Q: How does an antibody grip a mostly helical surface where greasy side chains lie among acids and bases? The target is a DUF721 domain-containing protein: MRLGLREGLHESEVIEAWSKIVGEFIAAHFAPVALREGILYVRVLQPALHYELEQISKIEILRKPKQRFGTKTIRDVRFRVG

The starting antibody Fv is: VH: QVQLVQSGAEVKKPGASVKVSCKASGYTFTDYYMHWVRQAPGQGLEWMGYIEPDDGLTKYHQNFKDRVTMTRDTSISTAYMELSRLRSDDTAVYYCARSKGTGIFDLAAAYWGQGTTVTVSS VL: DIVMSQSPSSLSASVGDRVTITCKSSQSVTYPGFGTSFLAWYQQKPGKSPKLLIYWASTLQSGVPDRFSGSGSGTDFTLTISSLQPEDFATYYCQQDYSGSTFGQGTKLEIK

Predicted starting complex, target first:
């Protein structure tokens, strides 16, 4: 865990608590990789995910962490395949 | 472990309201959805809705939307379901049930209360 | 509302039999391009609370014997009991939780 940076602390908290925050299903298909300038970068673990499922999951992936950490800390989510 | 203990049986007249409680233990109450499901005598299961205890957000089945209120008190890990304007066909066993997991895709009802019998009779 | 229709409404079987119960939804409960259907199976014995057997159509709940299995996708789902045991005589319900939630009307499994 990085010390001394607020964003680094929240990044570590999100990564450590991921499955508890987003639930078993989302955690099996999406993994957090970074939190930078309020953007949570999330890796998609299945290469052929349907666009609609990604949009539905984005709502939940954004809602739960925002609820726990605050909207100033997490304001958007970006997906990567890979 | 996970335990859901419901309030006792109720006898009500038509037009009254009933409020059933469900006290949770053995897990972090605010992390999981709480469903309410009822079963009339000799009939199948009927989903009434759920509540998210952390923020109090609810989703109700359309058949109950105008008569049901689901609430919770997080300080005592207790969920409530209130059904108003009772009719004789509201006679049923009412269950609370906790979701399998913490996310919107993990909603299967993995843990159930013992049920509360509500009888509505003239 | 997504209507869940179970078949048969009741059946009789003997210990050791292979039993199949079907559940059909009025709309797909599976997202395209994703292999998981939001369909669960429950067992209920008289006077008792329901017990979760299977979730996500085919995932066995912890503590449930592996003679229970679920299959299907889209709108057509099956619960199979590979070798019926005396304790399996109960009523079985399917449930979708894709859009709100609805239960099937139930299938009563009786001893022959």
């Amino acid at each position: 865990m990085r010390l001394g940076l607020r964003e680094g602390l929240h990044e570590s908290e999100v990564i450590e608590a991921w499955s508890k925050i987003v639930g078993e299903f989302i955690a099996a298909h999406f993994a957090p990789v970074a939190l930078r300038e309020g953007i949570l970068y999330v890796r998609v673990l299945q290469p052929a995910l349907h666009y609609e499922l990604e949009q539905i999951s984005k709502i939940e992936i954004l809602r739960k962490p925002k609820q726990r950490f605050g909207t100033k800390t997490i304001r958007d989510v970006r997906f990567r395949v890979g | 472990q996970v335990q859901l203990v419901q309030s006792g049986a109720e006898v009500k007249k038509p037009g009254a309201s009933v409020k059933v409680s469900c006290k949770a233990s053995g897990y972090t109450f605010t992390d999981y959805y709480m469903h309410w499901v009822r079963q009339a005598p000799g009939q199948g299961l009927e989903w009434m809705g759920y509540i998210e205890p952390d923020d109090g957000l609810t989703k109700y089945h359309q058949n109950f939307k105008d008569r049901v209120t689901m609430t919770r008190d997080t300080s005592i890990s207790t969920a409530y379901m209130e059904l108003s304007r009772l009719r004789s066909d509201d006679t049923a066993v009412y269950y609370c049930a906790r979701s399998k997991g913490t996310g919107i895709f993990d909603l299967a009802a993995a843990y159930w209360g013992q049920g509360t019998t509500v009888t509505v009779s003239s | 509302d997504i209507v869940m229709s179970q078949s048969p409404s009741s059946l009789s079987a003997s210990v050791g039999d292979r039993v199949t119960i079907t559940c059909k939804s009025s709309q797909s409960v599976t997202y395209p391009g994703f292999g998981t259907s939001f369909l669960a199976w429950y067992q209920q014995k008289p006077g008792k609370s329901p017990k979760l057997l299977i979730y996500w159509a085919s995932t066995l709940q912890s503590g449930v014997p592996d003679r229970f299995s679920g299959s299907g996708s889209g709108t057509d789902f099956t619960l199979t009991i590979s070798s019926l045991q005396p304790e399996d005589f109960a009523t079985y319900y399917c449930q979708q939780d894709y859009s709100g939630s609805t239960f099937g009307q139930g299938t009563k499994l009786e001893i022959k």

A: It has to cover nonpolar surface while compensating any charged or polar group that it takes out of water. All structures and binding effects here are computed predictions, not laboratory measurements. H: and L: mark the antibody's heavy and light chains, and target residues have no prefix. Numbering is sequential along each chain.

Q: Is the design with L:Y31W and L:W56M a tighter or a looser binder than the start, our first incumbent?

A: Looser, by prediction. In CDR-L1, L:Y31 rests against L53 and I56, whereas tryptophan meets F25 and I26, and nearby L:F34 loses L53. In CDR-L2, methionine keeps the contact of L:W56 with F25 but gives up E24. H:D106 also ends up near the like charge of E24. Either change could be responsible.

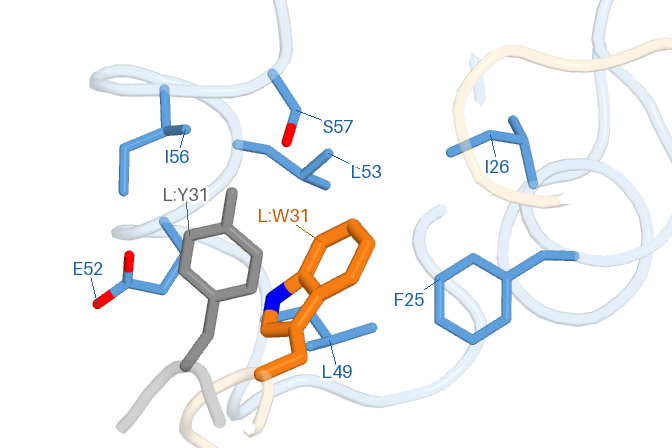
L:Y31W, old side chain in gray and new in orange, with target residues including F25, I26, L53 and I56 in blue. In every panel, a dashed line is a polar contact in that particular model; some don't hold up in repeat predictions, and the text doesn't count them.

Q: Characterise the binding outcome of H:D106K.

A: Predicted binding is greatly impaired. This CDR-H3 aspartate lies against G23 and E24 and hydrogen-bonds to the backbone of E24 and F25. With lysine, the antibody cannot be placed reliably. The carboxylate probably caps exposed backbone NH groups at the start of a helix, which lysine cannot do.

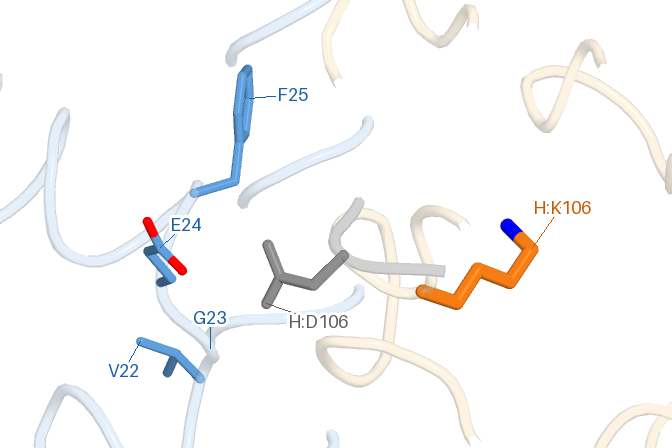
H:D106K laid onto the earlier design's pose, beside V22, G23, E24 and F25.

Q: Is H:L57E neutral as far as binding goes?

A: Yes, about neutral in the model. The CDR-H2 leucine only grazes R63, and glutamate finds no lasting partner. An opposite charge nearby does not guarantee a salt bridge, and the incumbent stays.

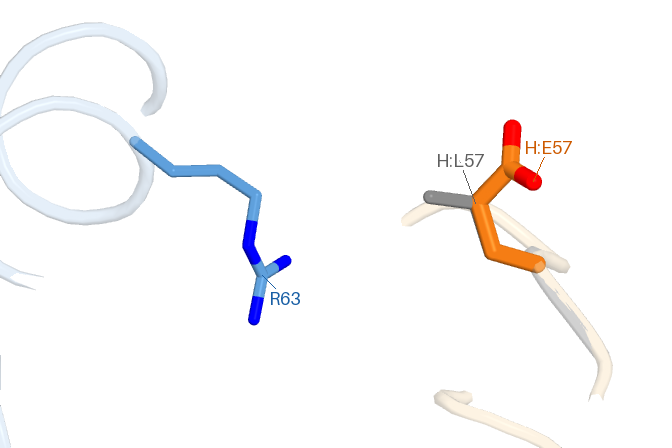
H:L57E with target R63.

Q: Does L:P32R lose or gain affinity?

A: Neither is expected. This CDR-L1 proline brushes H50, while arginine settles on nothing in the target. Little seems to be lost or added, and proline is retained.

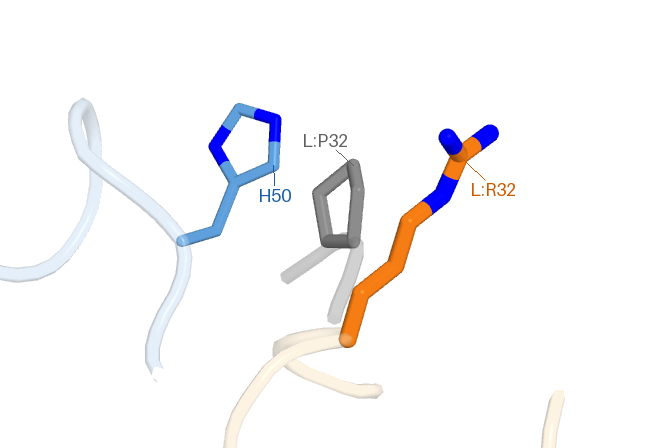
L:P32R with target H50.

Q: Do H:Y33N and H:L57Y together make binding tighter or looser?

A: Looser, as modelled. In CDR-H1, H:Y33 hydrogen-bonds to R63, while the shorter asparagine makes no stable contact. The new H:Y57 leans on R63, perhaps too little to repay that loss, although the two effects are not separated.

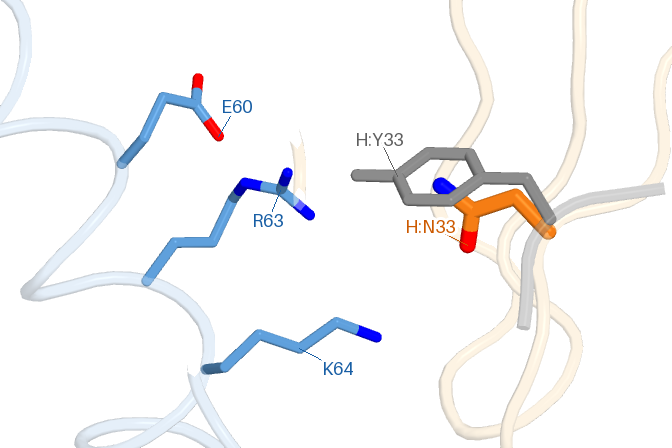
H:Y33N with E60, R63 and K64.

Q: How would you characterise H:Y32H with L:F38Y?

A: Computed binding is impaired. Neither residue at H:32, in CDR-H1, engages the target steadily, and either ring at L:38, in CDR-L1, sits against F25. The contacts do not explain this result.

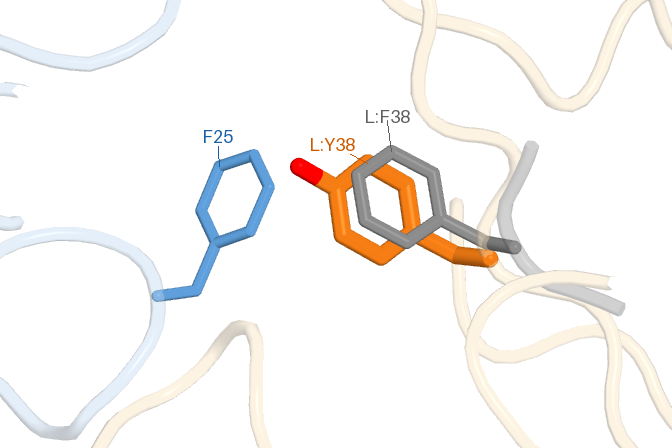
L:F38Y with target F25.

Q: Is the pairing of L:F34N and L:F38V neutral?

A: No, it is predicted to be detrimental. In CDR-L1, L:F34 nestles among F25, H29, L49 and L53, whereas asparagine merely skims Q46. Valine at L:38 loses F25, and H:D55 loses its salt bridge to R63. New contacts elsewhere, including H:F105 with L53, apparently cannot make up for removing two rings from a largely nonpolar patch.

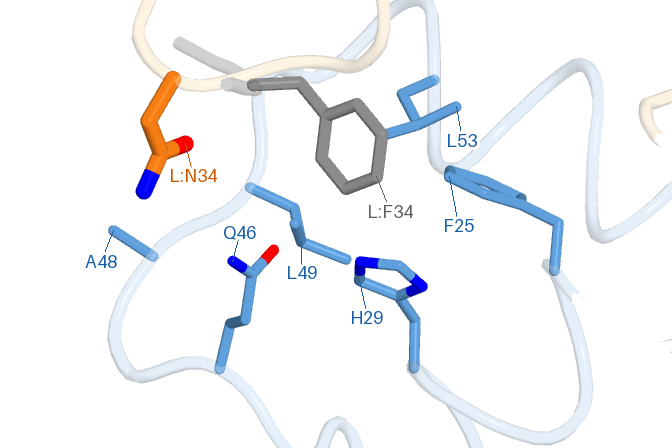
L:F34N with F25, H29, Q46, L49 and L53.

Q: Does L:T36E lose or gain affinity against the incumbent?

A: It gains predicted affinity, and this design becomes the incumbent. The CDR-L1 threonine touches F25. Glutamate keeps that contact and also reaches H29, forming a hydrogen bond, so its length and polar tip plausibly suit the edge of the nonpolar patch. Elsewhere, H:Y33 and the H:I104 backbone gain hydrogen bonds to E60, and H:F105 meets L53. The H:D31 salt bridge to K20 and the H:D55 hydrogen bond to Q67 drop out.

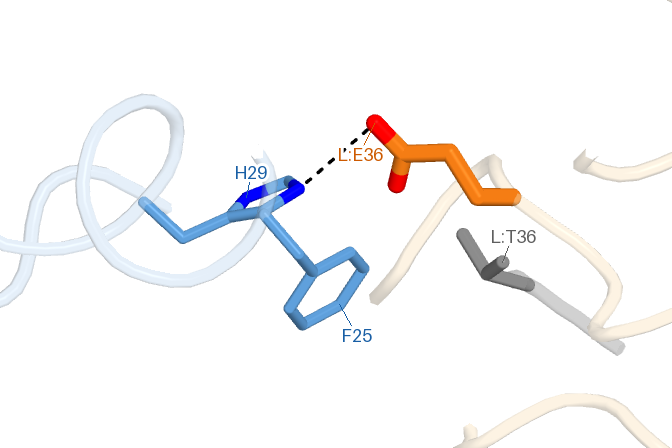
L:T36E with F25 and H29.

Q: On that background, is H:D106Y with L:F34Q tighter or looser?

A: Far looser by prediction, with no dependable bound arrangement. Tyrosine removes the carboxylate that holds the E24 and F25 backbone, and glutamine replaces the ring lying against F25, H29, Q46 and L53. The earlier lysine result makes H:106 a suspect, but both changes may contribute.

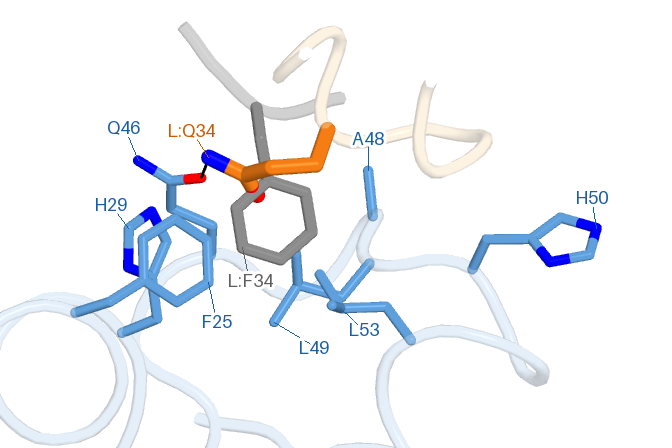
L:F34Q with target residues including F25, H29, Q46 and L53.

Q: Characterise the outcome of H:E52D with H:K100R.

A: Modelled binding improves, and both changes join the incumbent. In CDR-H2, aspartate keeps glutamate's salt bridges to R63 and K64. In CDR-H3, arginine keeps lysine's to E24. A shorter acid or a broader cation may fit these pairings better, but neither can be credited alone. The contacts show no evident gain: H:D31 even loses a salt bridge to R68, and L:Y55 a hydrogen bond to E24.

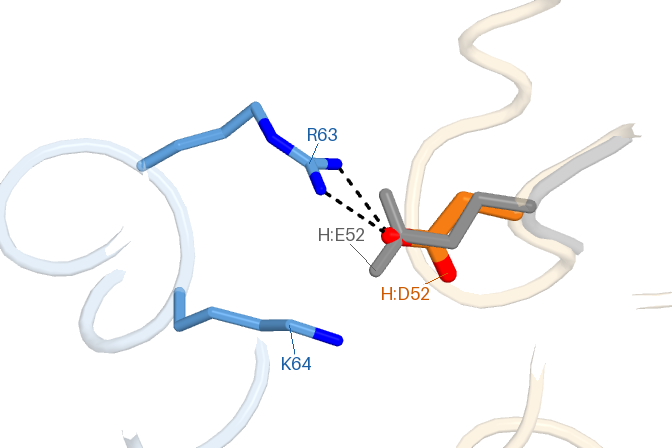
H:E52D with R63 and K64.

Q: Is L:Y98W a neutral change?

A: No, the prediction is that it is detrimental. The CDR-L3 tyrosine has only a glancing contact with E52, and tryptophan has no consistent one. So small a difference hardly explains the decline, though the larger ring might be awkward to house.

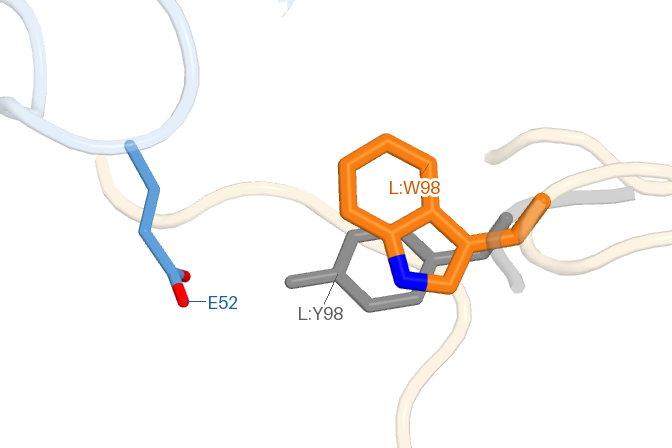
L:Y98W with target E52.

Q: Does H:D106N gain affinity or lose it?

A: It loses a great deal of predicted affinity, and no trustworthy pose emerges. Asparagine is nearly the shape of aspartate, so shape seems insufficient to hold the backbone of E24 and F25. Together with the lysine and tyrosine designs, this suggests a need for the negatively charged hydrogen-bond acceptor.

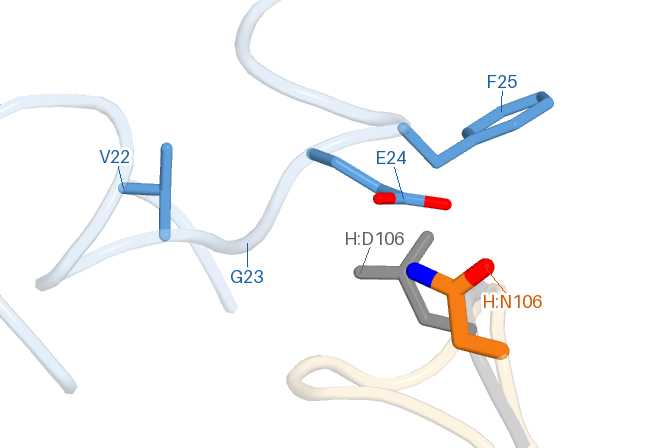
H:D106N with V22, G23, E24 and F25.

Q: Is a design combining H:D54G, H:I104V and L:Y98M tighter or looser?

A: Tighter in the model, so all three are carried forward. Glycine in CDR-H2 largely gives up aspartate's contact with Q67. Valine in CDR-H3 preserves isoleucine's packing and backbone hydrogen bond with E60, and methionine drops the faint contact with E52. Meanwhile H:D52 gains a hydrogen bond to Q67, and H:Y33 settles against K64. Smaller side chains may let these neighbours approach, but no change is isolated.

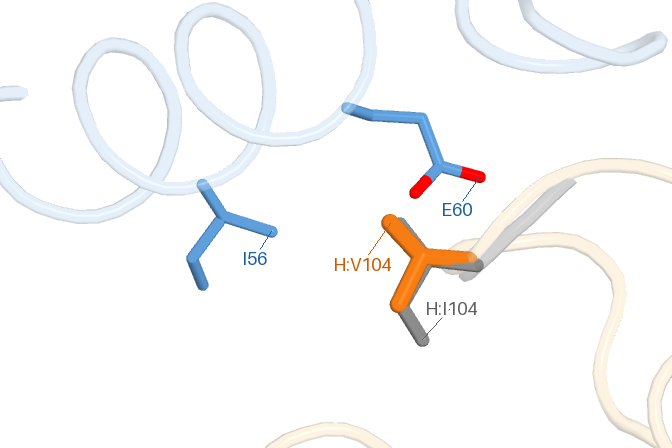
H:I104V with I56 and E60.

Q: What is the binding outcome of L:G33L?

A: Severely impaired, according to the prediction. This CDR-L1 glycine scarcely reaches Q46, and leucine finds no steady partner. H:Y33 loses K64, H:D52 its hydrogen bond to Q67, and H:D106 its packing against E24, although H:T102 gains a hydrogen bond to the G23 backbone. Glycine may allow a loop shape that seats the whole antibody.

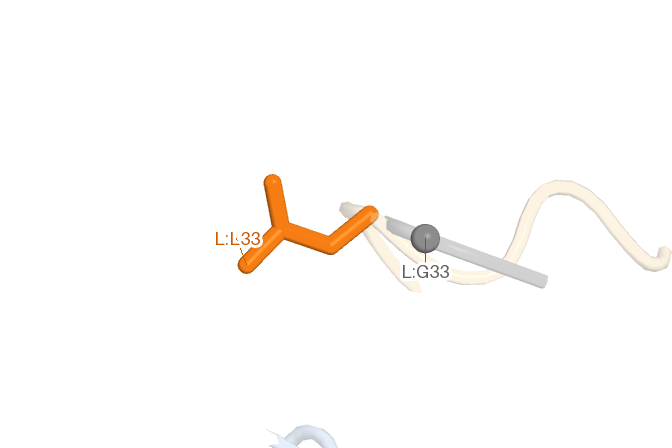
L:G33L, with no target residue near enough to be drawn.

Q: Are H:D52L, H:D55T and L:E36L neutral as a set?

A: No, they are expected to be highly detrimental. Leucine at H:52 trades salt bridges to R63 and K64 and a hydrogen bond to Q67 for a slight touch on K64. Threonine at H:55, also in CDR-H2, still meets Q67 but no longer bonds to it or to R63. Leucine at L:36 keeps F25 and loses H29. The links from H:D31 to K20 and H:Y33 to R63 also go. Stripping acids from opposite a basic patch is a likely cause, though each change's share is unknown.

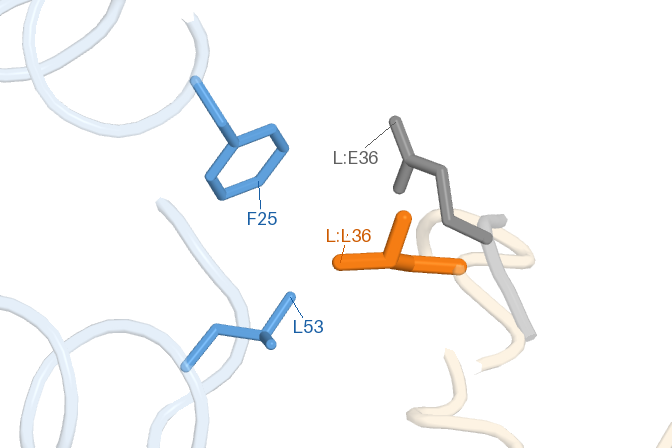
L:E36L with F25 and L53, the old binder laid onto the new pose.

Q: Does L:P32R lose or gain affinity on the present incumbent?

A: Neither: computed affinity stays about level, and the incumbent stands. Proline now rests against H50, while arginine only brushes it, which suggests that this contact contributes little.

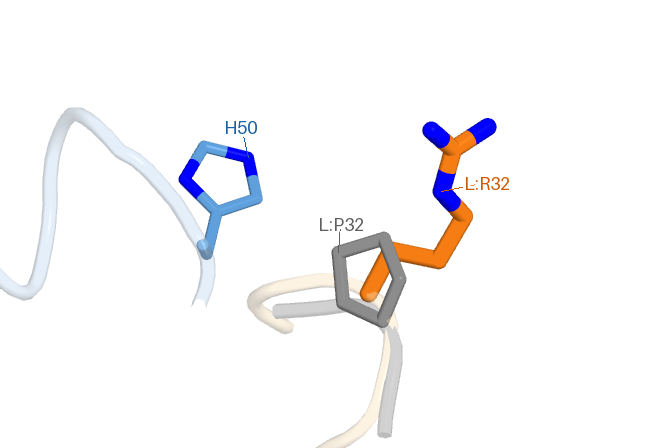
L:P32R beside target H50.

Q: Which design is best overall?

A: The one carrying H:E52D, H:D54G, H:K100R, H:I104V, L:T36E and L:Y98M. It is predicted to bind far better than the start, with a confidently modelled interface: VH: QVQLVQSGAEVKKPGASVKVSCKASGYTFTDYYMHWVRQAPGQGLEWMGYIDPGDGLTKYHQNFKDRVTMTRDTSISTAYMELSRLRSDDTAVYYCARSRGTGVFDLAAAYWGQGTTVTVSS VL: DIVMSQSPSSLSASVGDRVTITCKSSQSVTYPGFGESFLAWYQQKPGKSPKLLIYWASTLQSGVPDRFSGSGSGTDFTLTISSLQPEDFATYYCQQDMSGSTFGQGTKLEIK

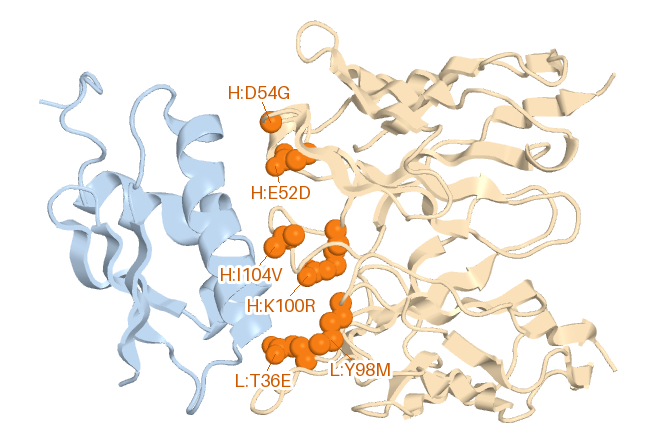
The whole final complex, target pale blue and binder pale orange, with side chains that differ from the start as orange spheres.

Q: What does this target want from a binder?

A: The predictions favor aspartate at H:106, against the backbone of E24 and F25, where even asparagine is a poor substitute. Around F25 and L53 they favor an aromatic cover, supplied by H:F105, L:Y31, L:F34, L:F38 and L:W56, with glutamate at L:36 reaching H29.

Opposite R63, K64 and Q67, they favor aspartates at H:52 and H:55, with H:Y33 hydrogen-bonding to E60 and R63. The best design also pairs H:R100 with E24 and H:D31 with K20, while H:T102 and H:V104 add backbone-mediated hydrogen bonds. Several of these preferences rest on combined changes or on contacts alone, so they are less certain individually.

The predictions disfavor removing those acids, thinning the aromatic cover, putting leucine in place of L:G33, or putting tryptophan at L:98. The charges tried at the rim, at H:57 and L:32, find no firm partner and bring no expected benefit.